The target is UPF0332 protein TM_1000 from Thermotoga maritima.

Target sequence: MNEKEKIIEYWRRRARECLDDAKLLLKNERLHSAVNRIYYALFYQVSALLLAKGLSFSKHSGVLAAFNREFVKTGKVNKELGKFYNRMFEHRKTGDYGELVEFEEENVKDWIRKAEGFLDAIEKLIEDLKRA

Starting minibinder sequence: GEGKKAEAIKVIKRVLAEAAEVAQAEAEANKEEVTENTMLVTMYNAKNPIKRAVEAEGVLQNSDEIGDIAYDYIMSIDVEGLDNYSELIEYLSQ

Predicted complex (target, then binder):
């Protein structure tokens, strides 16, 4: 396994770990922390997908832009998944001029379910790119 | 409705053009390469200014709805056919 493949596999593992952490945090009513972990689950999985195409970025917004350009706009990823990632990106942001945001437990439950589906869809694409 | 969406898009285009102007100046000052991804990053990073402007003009108040309209608009732009910020700004200004 070459270095790139090792990094891809590490990020895929981190994605699942982050989502597992989000579930634990939700169970303990730590909603802001859970949302943070949901975002990072998506971020790691998308980063793995981009690296499978030979792309990497130092900034979260670079990952977002490239994912949209390479996968969502091209139809390789359903646009509703693209919108989901974009919304979670906005919810995660730190240092923005945003307002204090309170999350509802039912919404976080729904986002975890959507994140499960997101990770599964992206994993399939990563596997397809590895066989190409 | 549809009238609100069209008005939101007018505001979105204006804010994106302003963001692109700032990004153009920064890229020139820093001698940075401008790529498709660079221009997309500029537009996706403008979400907060967009939300604030659309809300302030009274067009829409739902943050997720505004975000989705902006996302769809940015996605509709053929950035691959644009060579630089000047062309992006021209596109957004129409």
């Amino acid at each position: 396994m070459n270095e790139k493949e090792k990094i891809i596999e590490y990020w895929r593992r981190r994605a699942r770990e982050c989502l597992d952490d989000a579930k634990l945090l939700l169970k303990n009513e730590r909603l802001h922390s859970a949302v943070n972990r949901i975002y990072y689950a998506l971020f790691y999985q998308v980063s793995a997908l981009l690296l499978a195409k030979g792309l990497s970025f130092s900034k979260h917004s670079g990952v977002l832009a490239a994912f949209n350009r390479e996968f969502v706009k091209t139809g390789k990823v359903n646009k509703e998944l693209g919108k989901f990632y974009n919304r979670m990106f906005e919810h995660r942001k730190t240092g923005d001029y945003g307002e204090l945001v309170e999350f509802e437990e039912e919404n976080v439950k729904d986002w975890i379910r959507k994140a499960e589906g997101f990770l599964d869809a992206i994993e399939k694409l990563i596997e397809d790119l590895k066989r190409a | 409705g549809e009238g609100k969406k069209a008005e939101a898009i007018k505001v979105i285009k204006r804010v994106l053009a302003e963001a692109a102007e700032v990004a153009q100046a920064e890229a020139e000052a820093n001698k940075e390469e401008v790529t498709e991804n660079t221009m997309l990053v500029t537009m996706y990073n403008a979400k907060n200014p967009i939300k604030r402007a659309v809300e302030a003009e009274g067009v829409l108040q739902n943050s997720d709805e505004i975000g989705d309209i902006a996302y769809d608009y940015i996605m509709s732009i053929d950035v691959e056919g644009l060579d630089n910020y000047s062309e992006l700004i021209e596109y957004l200004s129409q």

All structures, and the effect of each swap on binding, are computed predictions rather than measurements.

## Candidate 1

With lysine 47 to methionine, asparagine 48 to serine and isoleucine 77 to valine in the binder, predicted binding is far stronger than for the starting design. On helix 2, Met47 still rests against target Glu90 but lacks lysine's hydrogen bond to target Asn86, while Ser48 gains one to Glu90. Loop residue 77 keeps its backbone hydrogen bond to target Lys73. No single swap can be credited, and all three carry forward.

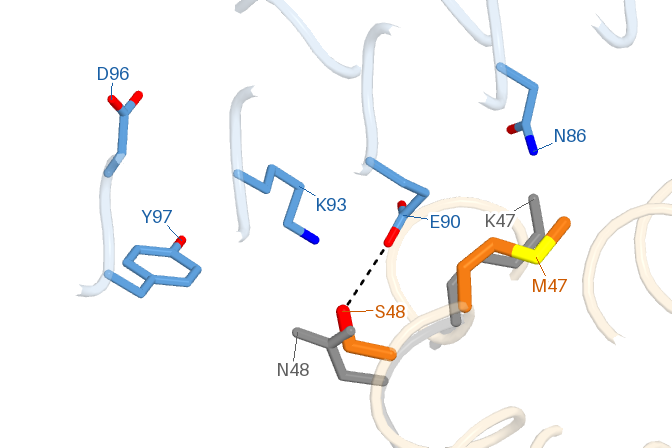
Lysine 47 to methionine and asparagine 48 to serine near target Asn86 and Glu90, with old side chains gray, new ones orange and target residues blue. Dashes in these pictures mark polar contacts in a single prediction; the text follows the consensus of the predictions, so the two can differ.

## Candidate 2

Predicted binding by the glutamate 36 to alanine variant resembles that of the best design so far. Either helix 2 residue only grazes target Arg69, suggesting that the charge contributes little. Glu36 stays.

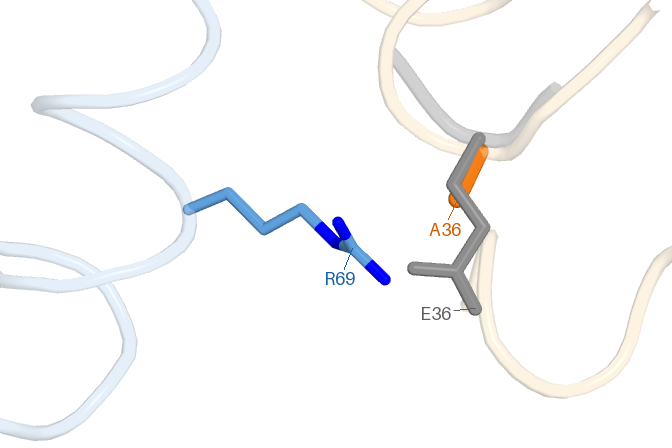
Glutamate 36 to alanine beside target Arg69.

## Candidate 3

The variant with asparagine 45 to valine and methionine 47 to threonine is expected to bind about as well. Position 45 remains at the fringe of the interface, while Thr47 adds a hydrogen bond to target Glu90. Binder Lys51 gains a salt bridge and binder Asp64 loses one, so the changes may cancel. Neither swap is kept.

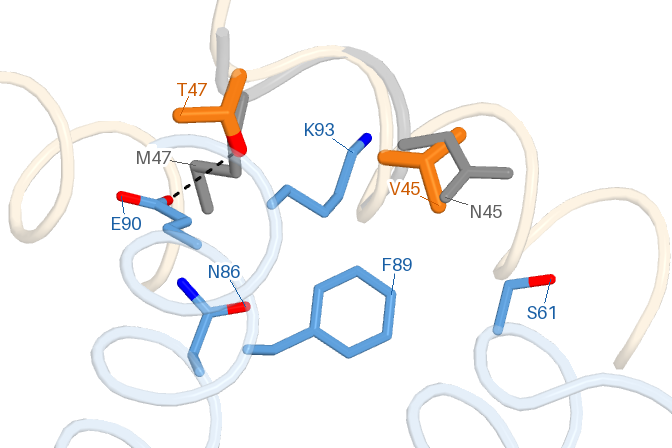
Asparagine 45 to valine and methionine 47 to threonine near target Ser61 and Glu90.

## Candidate 4

With asparagine 37 to alanine and methionine 75 to glutamine, modelled binding is far weaker, and both are dropped. Lacking an amide, Ala37 on helix 2 loses the hydrogen bonds to target Arg69 and the backbone of target Gly62 and Ala66. On helix 3, polar Gln75 hydrogen-bonds to target Asn68 but leaves target Val72. Either loss could be responsible.

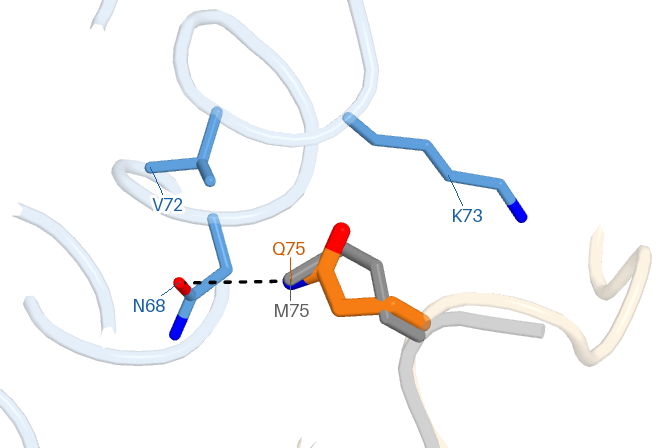
Methionine 75 to glutamine among target Asn68, Val72 and Lys73.

## Candidate 5

The variant with glycine 1 to glutamate, proline 49 to serine and valine 77 to isoleucine roughly matches the best design so far in predicted binding. Positions 1 and 49 make no lasting target contact, and residue 77 bonds to target Lys73 through its backbone with either side chain. None is kept.

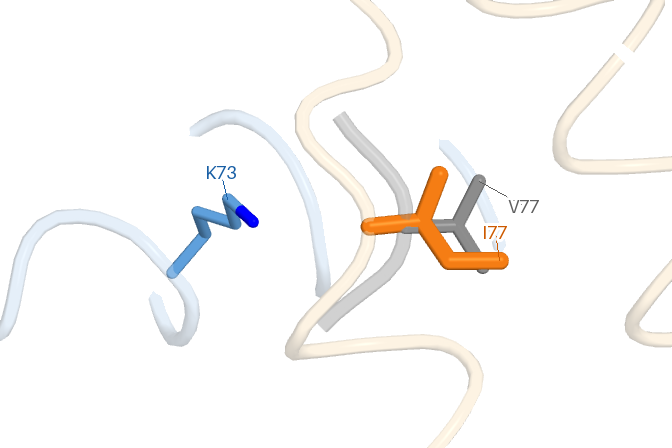
Valine 77 to isoleucine beside target Lys73.

## Candidate 6

The tyrosine 44 to aspartate variant is predicted to bind far worse and is set aside. From helix 2, Tyr44 covers target Leu64, Ala65 and Asn68, whereas Asp44 reaches only Leu64. A short, charged side chain probably suits this largely nonpolar patch poorly.

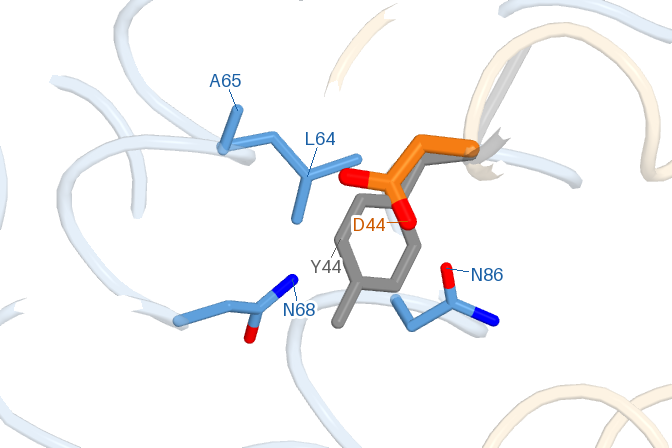
Tyrosine 44 to aspartate near target Leu64, Ala65 and Asn68.

## Candidate 7

With methionine 75 to leucine in place, computed binding is stronger, and the swap carries forward. Leu75 preserves the contacts with target Val72 and Lys73 and now meets target Lys79. Being less flexible than methionine, leucine may settle more readily against the valine and the lysines' hydrocarbon stems.

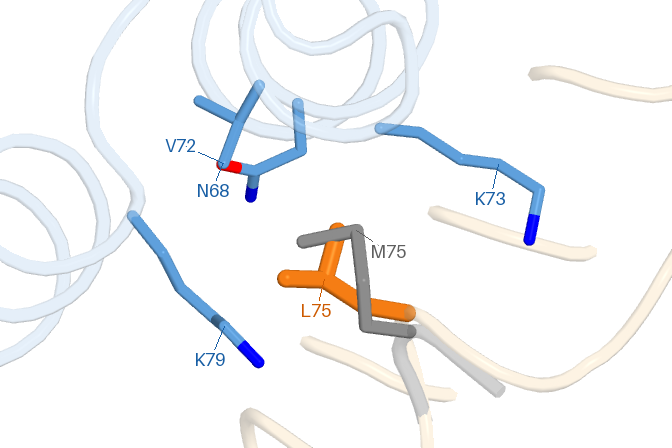
Methionine 75 to leucine among target Val72, Lys73 and Lys79.

## Candidate 8

Predicted binding by the asparagine 45 to glutamate variant slightly surpasses that of the best design so far. Where Asn45 only brushes target Ser61, Glu45 lies against it, hydrogen-bonds to it and forms a salt bridge with target Lys59. Longer reach and complementary charge plausibly explain the small gain. Glu45 is adopted.

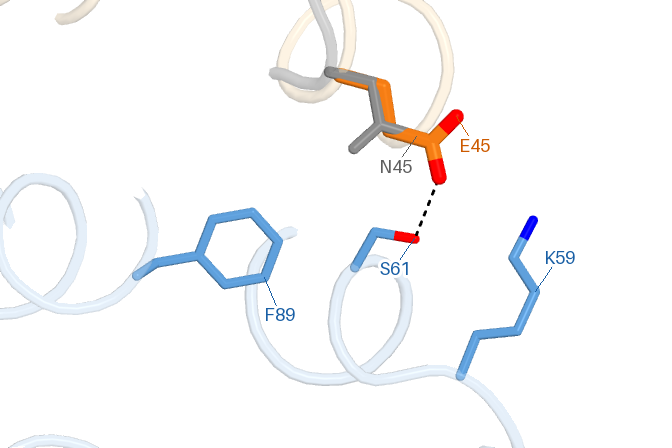
Asparagine 45 to glutamate near target Lys59 and Ser61.

## Candidate 9

The glutamate 80 to aspartate variant is expected to bind about as well. This loop position, previously without a stable contact, gains a salt bridge to target Arg69. However, binder Asn37 loses its hydrogen bonds to target Arg69 and Ala66, perhaps offsetting the gain. Glu80 stays.

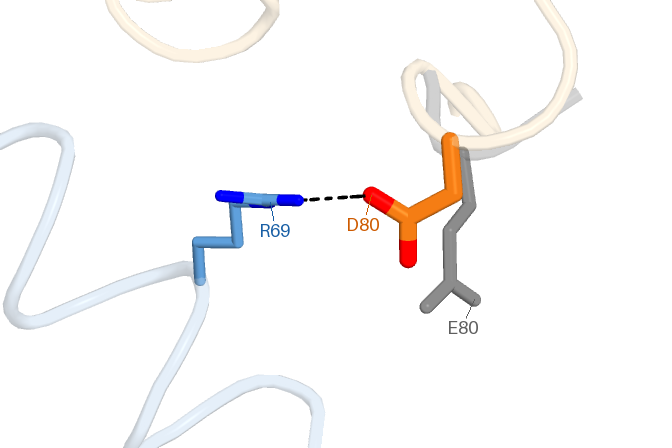
Glutamate 80 to aspartate beside target Arg69.

## Candidate 10

With serine 48 to glutamate, modelled binding is about the same. Ser48 by now only skims target Glu90 and Lys93, and Glu48 brings negative charge near target Glu90 and Glu99. The contacts do not explain why this carries no evident penalty. Ser48 stays.

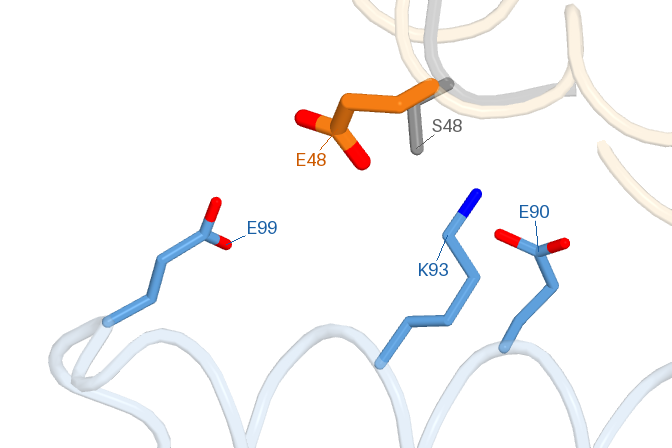
Serine 48 to glutamate near target Glu90, Lys93 and Glu99.

## Candidate 11

Predicted binding by the variant with valine 41 to glutamine and aspartate 78 to phenylalanine falls far behind that of the best design so far. On helix 2, Gln41 extends valine's contact with target Ser61 to Gly62. In the loop, where Asp78 hardly meets the target, Phe78 presses on target Asn68 and Lys73, and binder Leu75 loses its hold on both. Either larger residue may crowd the interface, and neither is kept.

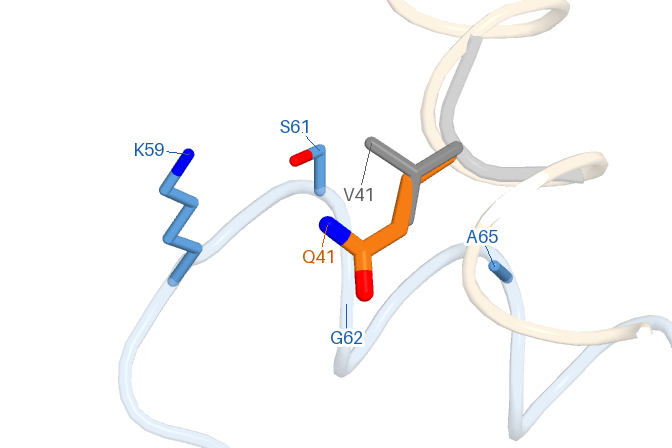
Valine 41 to glutamine near target Ser61 and Gly62.

## Candidate 12

The serine 76 to glycine variant is predicted to bind about as well. At the end of helix 3, either residue makes only glancing contact with target Lys73, so the hydroxyl seems dispensable. Ser76 stays.

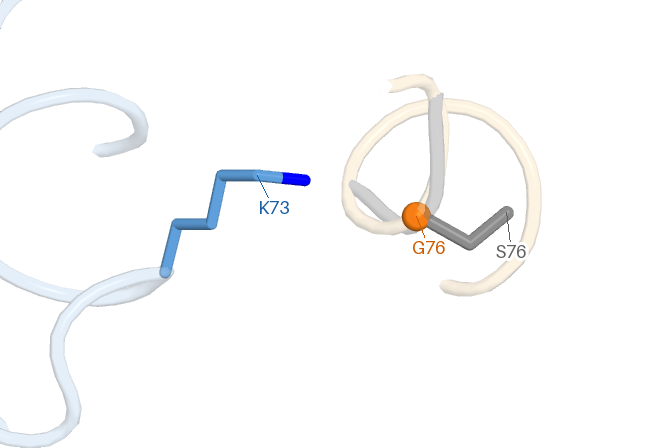
Serine 76 to glycine beside target Lys73.

## Candidate 13

With asparagine 37 to glutamate and leucine 40 to tyrosine, computed binding is weaker, and both are dropped. Glu37 still touches target Phe57 but loses the hydrogen bonds to target Gly62, Ala66 and Arg69. Tyr40 on helix 2 leans on Arg69, as leucine does. A carboxylate cannot donate hydrogen bonds as an amide can, which may matter, although neither swap is tested alone.

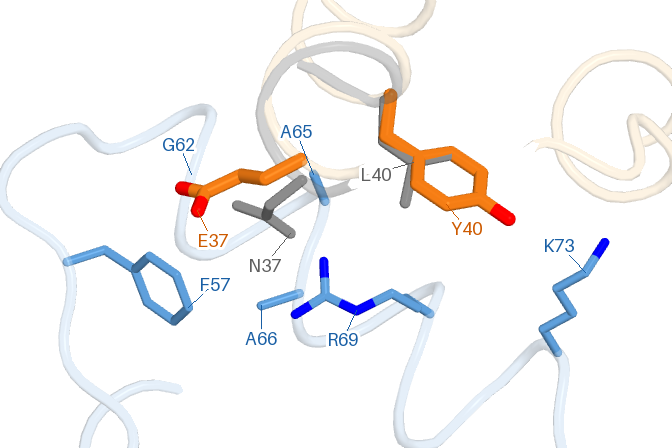
Asparagine 37 to glutamate and leucine 40 to tyrosine near target Phe57, Gly62, Ala66 and Arg69.

## Candidate 14

Predicted binding by the variant with valine 41 to alanine and tyrosine 44 to leucine exceeds that of the best design so far. Ala41 still touches target Ser61, and Leu44 retains target Leu64 and Ala65 while giving up Asn68. Binder Asn37 and Leu40 now reach Ala65, though binder Leu75 loses contacts. The smaller pair may let helix 2 sit closer, and both carry forward.

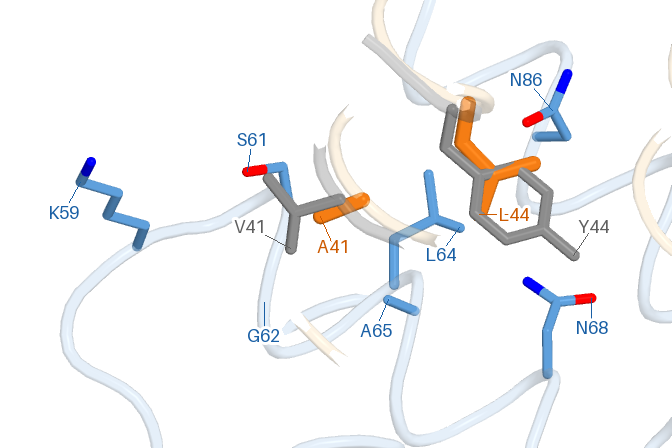
Valine 41 to alanine and tyrosine 44 to leucine near target Ser61, Leu64, Ala65 and Asn68.

## Candidate 15

The valine 77 to glutamate variant is expected to bind worse. Despite its complementary charge, Glu77 scarcely reaches target Lys73 and loses valine's backbone hydrogen bond to it. Valine and isoleucine may hold the loop in a better shape for that bond. Val77 stays.

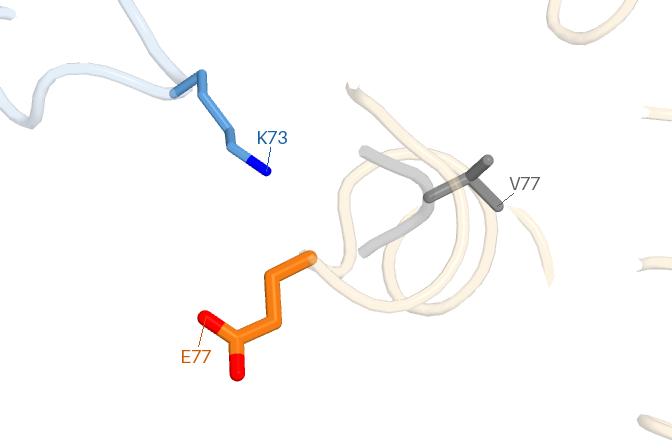
Valine 77 to glutamate beside target Lys73, with the old binder laid onto the new pose.

## Candidate 16

With leucine 40 to aspartate, modelled binding is weaker. Asp40 remains against target Arg69 and gains a salt bridge to target Lys73, but loses leucine's contact with target Ala65. Binder Asn37 also loses its hydrogen bond to Arg69. The new charge pair apparently fails to repay these losses, and Leu40 stays.

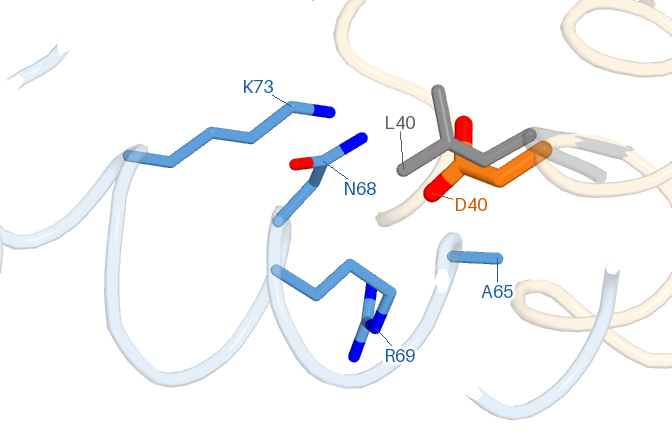
Leucine 40 to aspartate among target Ala65, Arg69 and Lys73.

## Candidate 17

Predicted binding by the glutamate 45 to alanine variant resembles that of the best design so far. Ala45 gives up target Ser61 but keeps a backbone hydrogen bond to target Lys93. Binder Glu32 now pairs with target Lys59, which may compensate. Glu45 stays.

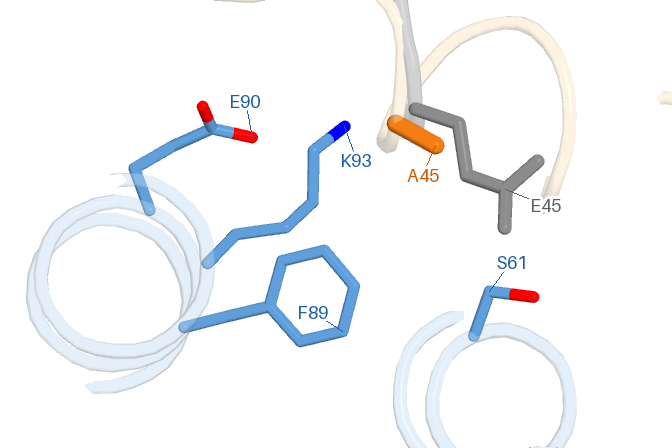
Glutamate 45 to alanine near target Ser61 and Lys93.

## What the predictions favor

Candidate 14 is the best overall, with far stronger predicted binding than the starting design. It differs from the start at Ala41, Leu44, Glu45, Met47, Ser48, Leu75 and Val77.

Final sequence: GEGKKAEAIKVIKRVLAEAAEVAQAEAEANKEEVTENTMLATMLEAMSPIKRAVEAEGVLQNSDEIGDIAYDYILSVDVEGLDNYSELIEYLSQ

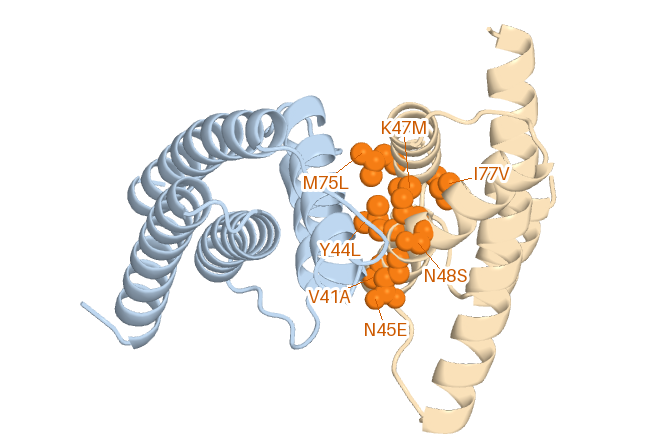
The final complex, with the target pale blue, the binder pale orange and side chains that differ from the start as orange spheres.

On binder helix 2, the predictions favor an amide at 37 that hydrogen-bonds to the target's backbone and Arg69, with nonpolar side chains at 40 and 44 over target Ala65 and Leu64. Leu44 does well together with a small residue at 41. Positions 45, 47 and 48 appear more permissive, with at most a slight advantage for glutamate at 45.

On helix 3 and the following loop, they favor leucine at 75 and valine or isoleucine at 77, beside target Lys73. Binder Tyr71 lies against target Asn68, Gly82 and Asn86, while binder Asp68 pairs with target Arg87 and binder Asp72 with target Lys79 and Lys83. These aromatic and acidic residues are never swapped, so their value is inferred from contacts alone.

The predictions disfavor acidic residues at 40, 44 and 77, even where a target lysine is close. Replacing Asn37 and adding bulk at 41 and 78 also look unfavorable, although that evidence comes only from combined swaps.